Biochemist: The target is a bacterial carrier domain-containing protein: MTPEQQTEKAPFDTDAVVDEITRFVAKQTRTSPEADQDLFATGVANSMFAMQLVVFLEQAYSVTVAGPDLQLSNFRTVKSMAALVGRLQADAAADSDV

The starting antibody Fv, numbered sequentially along each chain, is: VH: EVQLVQSGAEVKKPGASVKVSCKASGYTFTSYYMHWVRQAPGQGLEWIGGIILFIGFPFYRRKFQGRVTMTADTSTSTVYMELSSLRSEDTAVYYCARSYRLLGAALDYWGQGTLVTVSS VL: DVQVTQSPSSLSASVGDRVTITCRSSQSLLFSNGKNFLSWYLHKPGKAPQLLIYEASTRASGVPDRFSGSGSGTDFTLTISSLQPEDFATYYCQQGRYIPWTFGQGTKVEIK

Predicted starting complex, target first:
């Protein structure tokens, strides 16, 4: 395939990402989290879950969670993680266009 | 300049515990993951576990679950590993090492190593 | 656990020789982003290990051009194009695709 032509990419689907992360959290913690629920203050997240969550995000969305993005505010809720994923995917696309 | 400086060598008897420290400098401590890896005499490298520093949450290789505790003090940029119920086969050099990412982790900077000797 | 196995376990070589070390993984280390999560380290007695190669073929900062990595999936190679005196050491591969991260048993490169 000759990649000289631009291919159309699907836009980032925030609602689909929120749903997928919610299902992952619900399955791993046996809870029914709201998208804006604080997972750490309410005791949903624990140390084993936190590692599984980081790996899940990196694997499911092909992103790297590192550096300044390693902050509690990015992981506090499903909604904030979806926003993080959207930003990280956008950053990865911008780096490859350089 | 990135540095990881570990505490000094330890000699312990079977059944005791040991706590090794690893002080980081030259970078933003919580922006990386920290890992512990050991090498027993005449053996290869063995990953023990790590810690997600911004929340202080450790994760351990199953073999060490129940005997190892990893903690961090962000105010001093120091990670600790404590290994309990020591056996002679725990004699090894223990290294801290950082990675930038969790999935696809590569350990780009290592501490100088801490020899822990367990002898009867 | 994913096993990574190195070959040979040891070798003898002279300064200037081309050295090739292989690493075979029990599972594919190729990730969906096209990266192979396989790293190579150099380790001398009394010193900390040193990262040489990550993502199968990317040299770490400050690593000389004589070190190169190649391969994909389950089969990987570290090549030292012209062995130098400081290169006599033990070399380890490490997979980073599946937790727990695991190391090969090591390859000791000794002076002939």
């Amino acid at each position: 395939m000759t990649p000289e032509q631009q291919t159309e990419k699907a836009p980032f689907d925030t609602d689909a990402v929120v749903d997928e992360i919610t299902r992952f959290v619900a399955k791993q913690t046996r809870t029914s989290p709201e998208a804006d629920q604080d997972l750490f203050a309410t005791g949903v997240a624990n140390s084993m879950f936190a590692m599984q969550l980081v790996v899940f995000l990196e694997q499911a969305y092909s992103v790297t969670v590192a550096g300044p993005d390693l902050q509690l505010s990015n992981f506090r809720t499903v909604k904030s993680m979806a926003a993080l994923v959207g930003r990280l995917q956008a950053d990865a696309a911008a780096d490859s266009d350089v | 300049e990135v540095q990881l400086v570990q505490s000094g060598a330890e000699v312990k008897k079977p059944g005791a515990s040991v706590k090794v420290s690893c002080k980081a400098s030259g970078y933003t401590f919580t922006s990386y993951y920290m890992h512990w890896v050991r090498q027993a005499p005449g053996q290869g490298l063995e990953w023990i576990g790590g810690i997600i520093l911004f929340i202080g949450f450790p994760f351990y290789r199953r073999k060490f679950q129940g005997r190892v505790t990893m903690t961090a003090d962000t105010s001093t940029s120091t990670v600790y590993m404590e290994l309990s119920s020591l056996r002679s086969e725990d004699t090894a050099v223990y290294y801290c090492a950082r990675s930038y990412r969790l999935l696809g982790a590569a350990l780009d900077y290592w501490g100088q190593g801490t020899l822990v000797t367990v002898s009867s | 656990d994913v096993q990574v196995t190195q070959s040979p376990s040891s070798l003898s070589a002279s300064v200037g020789d081309r050295v090739t070390i292989t690493c075979r993984s029990s599972q594919s280390l190729l990730f969906s982003n096209g990266k192979n999560f396989l790293s190579w380290y150099l380790h001398k007695p009394g010193k900390a290990p040193q990262l040489l190669i990550y993502e199968a073929s990317t040299r770490a900062s400050g690593v000389p051009d004589r070190f190169s990595g190649s391969g994909s999936g389950t089969d990987f190679t570290l090549t030292i194009s012209s062995l130098q005196p400081e290169d006599f050491a033990t070399y380890y591969c490490q997979q980073g695709r599946y937790i727990p991260w695991t190391f090969g048993q090591g390859t000791k490169v000794e002076i002939k």

All structures and binding outcomes here are computed, not measured.

Should VH I52F + VH P58S + VL I99S go into affinity maturation?

Structural biologist: No; predicted binding falls sharply. Originally, VH I52 rests against target A50 and M51, VH P58 against target S47, and VL I99 against target M51. The variant cannot be placed reliably. Added bulk and lost hydrophobic surface may both spoil the fit to this helix.

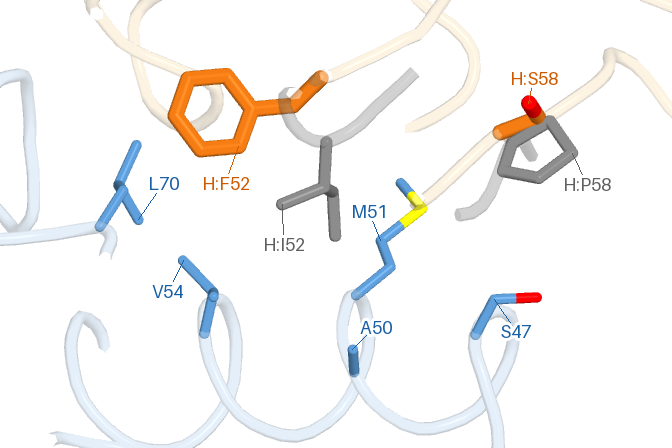
VH I52F + VH P58S near target S47, A50 and M51, with old side chains gray, new ones orange and target residues blue. Each close-up shows one of several predicted models, with close polar atoms joined by dashes; the text goes by what most predictions agree on, which may be fewer bonds.

Biochemist: Is binding stronger or weaker with VH Y33Q + VH F54W + VH I55V?

Structural biologist: Weaker, by prediction. VH Y33 normally hydrogen-bonds to the target's V65 backbone and touches its L70. VH F54 nestles among target L70, Q71, L72 and F75, while VH I55 meets target F40. The new geometry is uncertain, but resizing these side chains could disturb a largely hydrophobic fit.

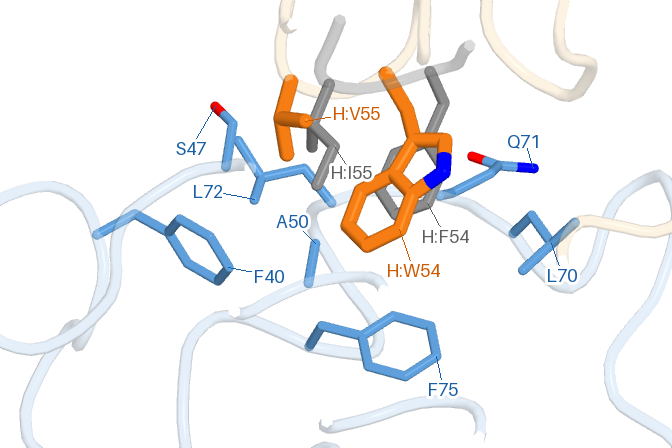
VH F54W + VH I55V beside target F40, L70, L72 and F75.

Biochemist: Is VH R101S + VH L102F + VL F31Q beneficial, detrimental or neutral?

Structural biologist: Strongly detrimental in the model. Beforehand, VH R101 hydrogen-bonds to target T64, VH L102 covers target V54 and V55, and VL F31 leans on target Q59. No dependable pose emerges, so shorter reach from serine or crowding by phenylalanine remains a guess.

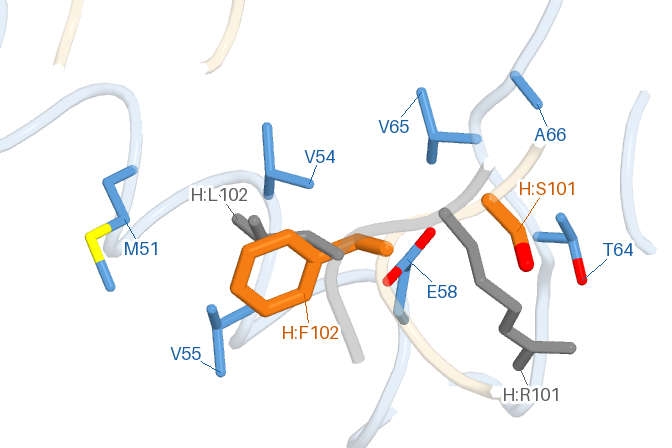
VH R101S + VH L102F near target V54, V55 and T64.

Biochemist: If the running best acquires VH Y32W + VH Y33E + VH F59Y, which way does binding move?

Structural biologist: Steeply downward, the prediction says. VH Y32 only grazes target L70, but VH Y33 bonds to the target backbone and VH F59 lies against target M51. The replacements' contacts are unresolved. Glutamate cannot normally donate a hydrogen bond as tyrosine does, and burying its charge could be costly.

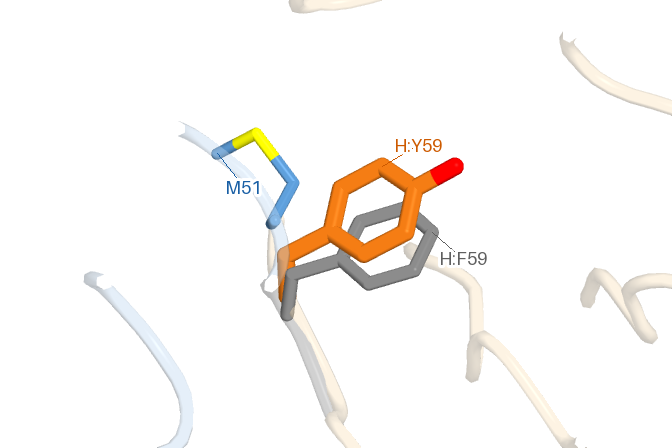
VH F59Y beside target M51, overlaid on the earlier design's pose.

Biochemist: How would VH F57L + VH L102M + VH L103K fare against the running best?

Structural biologist: It is expected to do far worse. VH F57 spans target F40, N46, S47 and A50, and VH L102 covers target V54 and V55. VH L103 contacts target E58 and Q59, hydrogen-bonding to the former through its own backbone. Lysine might seem a natural partner for that glutamate, but no trustworthy pose supports a salt bridge.

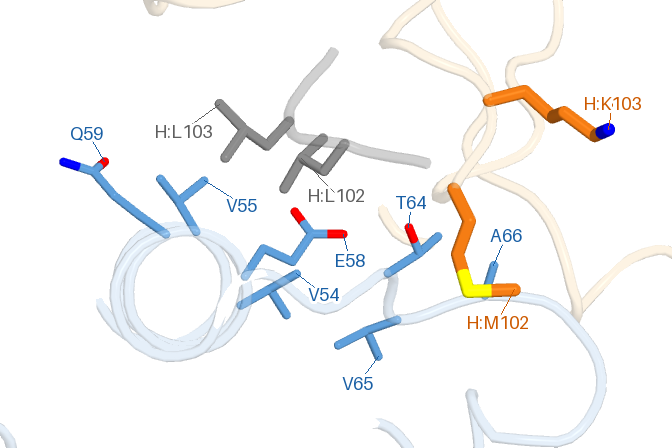
VH L102M + VH L103K near target V54, V55, E58 and Q59, overlaid on the earlier design's pose.

Biochemist: Would VH I55L + VL W101F make the binder better?

Structural biologist: Probably, yes; predicted binding improves, and both mutations enter the running best. VH L55 keeps isoleucine's contact with target F40, while VL position 101 has no persistent target contact before or after. Elsewhere, VL R97 gains a hydrogen bond to target Q59. Different branching or a smaller ring may let the loops settle better, but this step cannot separate their contributions.

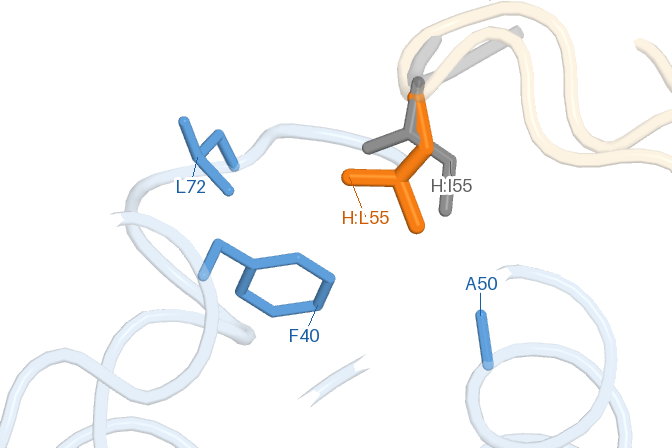
VH I55L beside target F40, A50 and L72.

Biochemist: Does VH I52R + VH F59Y belong in the maturation round?

Structural biologist: No; it seems to undermine predicted binding severely. Both original residues touch target M51, and VH I52 also meets target A50. The variant has no convincing placement. A charge and an extra hydroxyl plausibly suit this nonpolar patch poorly.

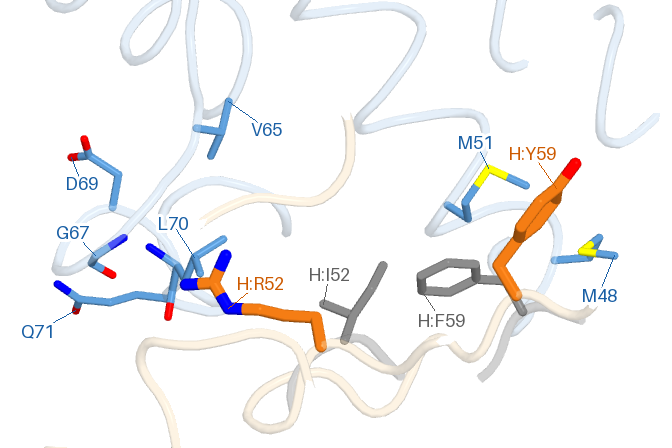
VH I52R + VH F59Y near target M48, M51 and L70, overlaid on the earlier design's pose.

Biochemist: Pick a word for binding with VH F57N + VL S32G: stronger or weaker?

Structural biologist: Neither; it is predicted to be about equal, so the running best stands. VH N57 gives up the ring's contacts with target F40 and N46, stays against target S47 and A50, and hydrogen-bonds to that serine's backbone. VL G32 loses a hydrogen bond to target S62 and merely brushes it. Gains and losses may cancel.

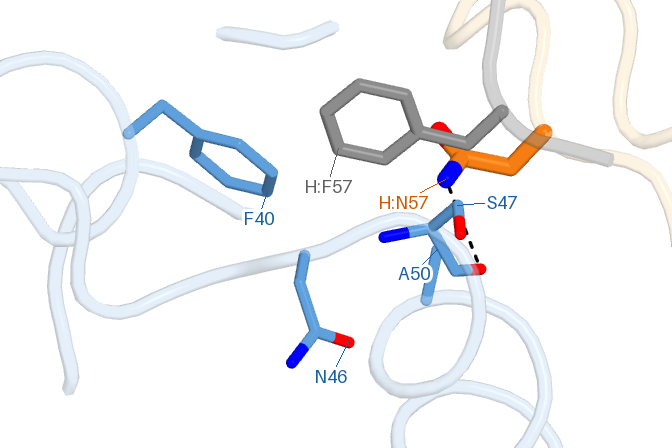
VH F57N among target F40, N46, S47 and A50.

Biochemist: Which label fits VH R101N + VH L103H: beneficial, detrimental or neutral?

Structural biologist: Detrimental, as modelled. VH N101 only skims target T64, where arginine sat closely. VH H103 keeps the backbone bond to target E58 and adds another hydrogen bond to it. However, VH I52 leaves target A50, VH L102 leaves target V55, and VL R97 loses its bond to target Q59. The extra bond apparently cannot repay that loosening.

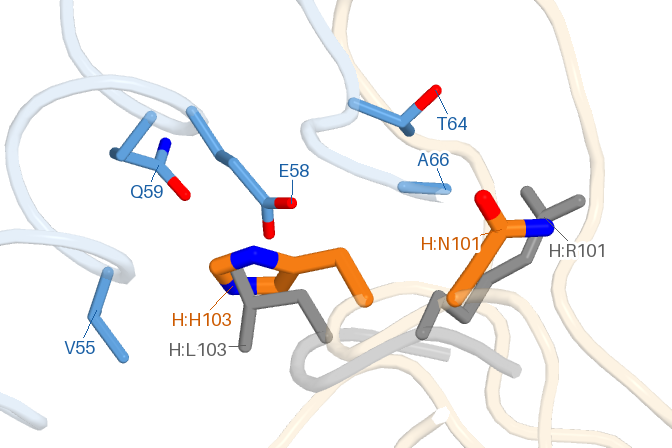
VH R101N + VH L103H near target E58, Q59 and T64.

Biochemist: Where would binding go with VH F57L + VH Y100W + VH L103H?

Structural biologist: Far downward, by prediction. In the running best, VH Y100 lies over target A66 and G67, VH F57 over the target's F40 patch, and VH L103 against target E58 and Q59. Tryptophan may be too bulky so near the target backbone, though without a reliable pose the cause stays open.

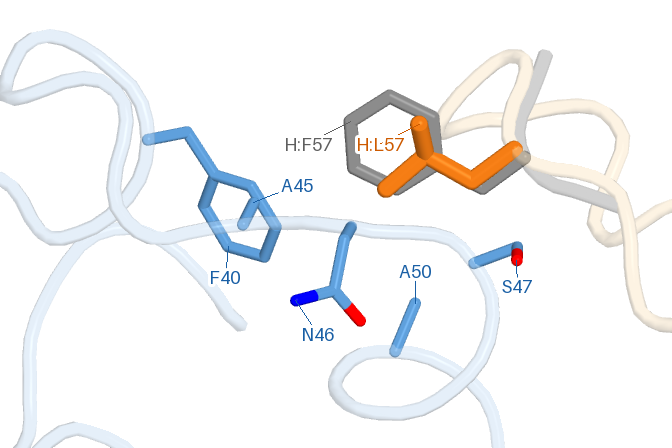
VH F57L beside target F40, N46, S47 and A50.

Biochemist: Were the binder to carry VH F54I + VH F57N + VH Y100I, how would it compare?

Structural biologist: Likely much worse, with no clear modelled arrangement. Aromatic rings disappear from the target patches around L72, S47 and A66. Since VH F57N is tolerated in another combination, suspicion falls on the isoleucines, which may not reproduce the rings' broad contact.

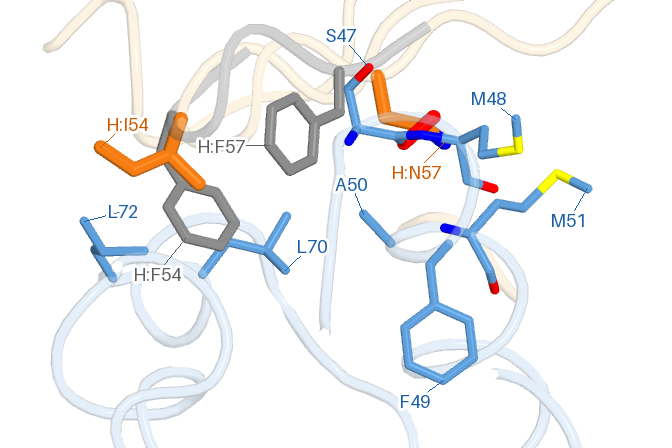
VH F54I + VH F57N near target S47, A50, L70 and L72.

Biochemist: Would VH Y32H + VH L55Y + VH L102W improve the binder?

Structural biologist: Probably not; the prediction looks far worse. VH Y32 hardly reaches target L70, whereas VH L55 meets target F40 and VH L102 meets target V54 and V55. The new contacts are uncertain, but large rings could overfill the spaces those leucines occupy.

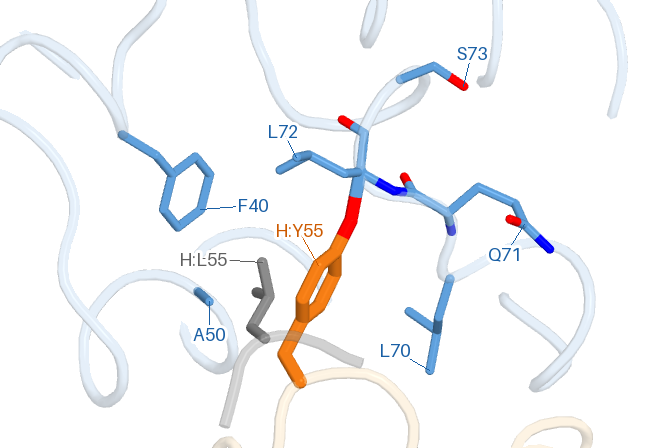
VH L55Y beside target F40, A50 and L72.

Biochemist: Should VH F57S + VH F59L + VH R101H go forward for maturation?

Structural biologist: Yes; predicted binding rises, and all three join the running best. VH S57 trades the ring's packing for hydrogen bonds to the target backbone at S47 and M51. VH L59 still touches target M51, and VH H101 still touches target T64.

Nearby, VH Y33 gains target M51, VH L55 gains target L72, and VH I52 shifts from target A50 to V54, while VH L102 loses target V54 and V55. Smaller side chains may let the helix sit closer, though no single mutation can take the credit.

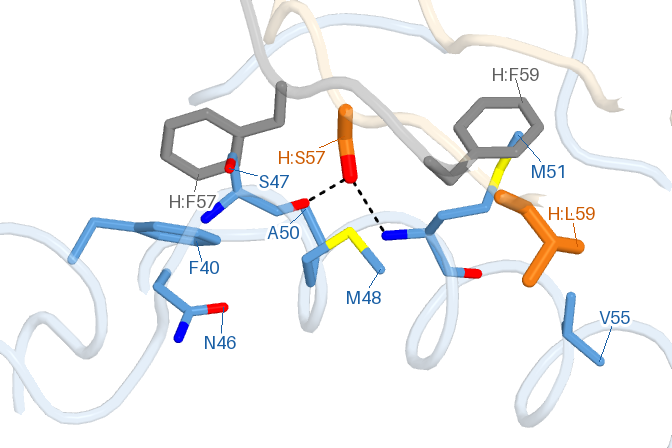
VH F57S + VH F59L near target S47, A50 and M51.

Biochemist: Stronger or weaker with VH Y33R + VL I99L?

Structural biologist: Much weaker, as computed. VH Y33 now contacts target M51, V54 and L70 besides bonding to the target's V65 backbone, and VL I99 rests on target V55. The variant's placement is unsettled, but arginine would plausibly bring charge into a hydrophobic cluster.

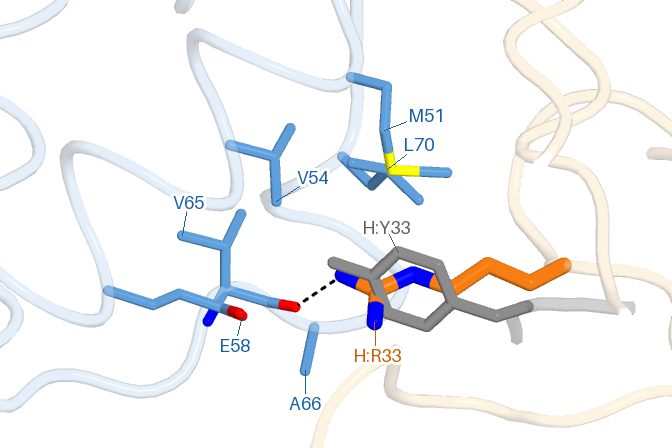
VH Y33R among target M51, V54, V65 and L70.

Biochemist: Would you call VH S57M + VH Y100R beneficial, detrimental or neutral?

Structural biologist: Heavily detrimental in the prediction. Methionine lacks the hydroxyl that VH S57 offers the target backbone at S47 and M51, and arginine replaces the ring over target A66 and G67. Either could matter; there is no credible pose to distinguish them.

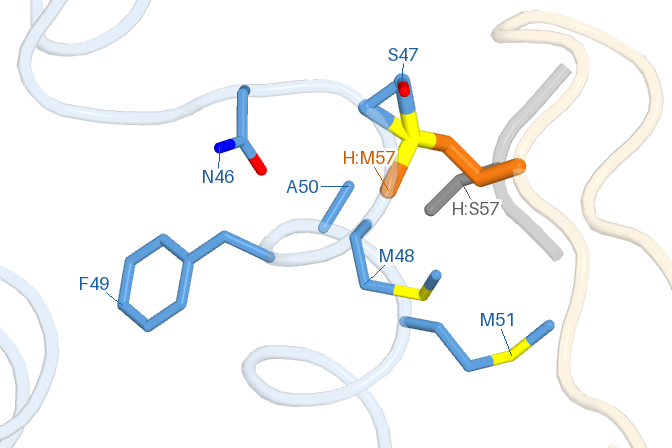
VH S57M beside target S47, A50 and M51.

Biochemist: Which design comes out best overall?

Structural biologist: The one carrying VH I55L + VH F57S + VH F59L + VH R101H + VL W101F. Its predicted binding is far better than the start's, with moderate confidence in the modelled interface. Its sequence is: VH: EVQLVQSGAEVKKPGASVKVSCKASGYTFTSYYMHWVRQAPGQGLEWIGGIILFLGSPLYRRKFQGRVTMTADTSTSTVYMELSSLRSEDTAVYYCARSYHLLGAALDYWGQGTLVTVSS VL: DVQVTQSPSSLSASVGDRVTITCRSSQSLLFSNGKNFLSWYLHKPGKAPQLLIYEASTRASGVPDRFSGSGSGTDFTLTISSLQPEDFATYYCQQGRYIPFTFGQGTKVEIK

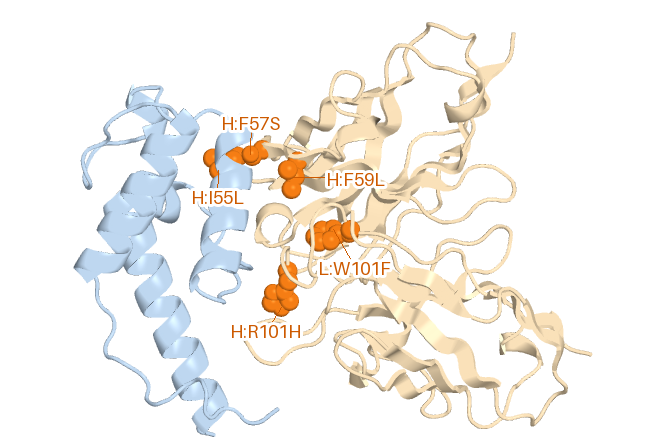
The whole final complex, with the target pale blue, the binder pale orange and side chains differing from the start as orange spheres.

Biochemist: What does this target want from a binder?

Structural biologist: The predictions favor medium-sized aliphatic side chains along the target helix bearing M51, V54 and V55: VH I52, VH L59, VH L102 and VL I99. Aromatic VH F54 covers target L70, Q71, L72 and F75, with VH L55 alongside, and the ring of VH Y100 covers target A66 and G67. Histidine suffices at VH 101, against target T64.

They also favor hydrogen bonds to the target backbone: VH Y33 to V65, VH S31 to G67, and small, polar VH S57 to S47 and M51. The VH L103 backbone bonds to target E58, and VL S32 to target S62, though that last bond appears dispensable.

Because the mutations come in groups, the warnings are inferences: avoid charge at VH 33 and 52, large rings at VH 52, 55 and 102, and replacing the aromatics at VH 33, 54 and 100.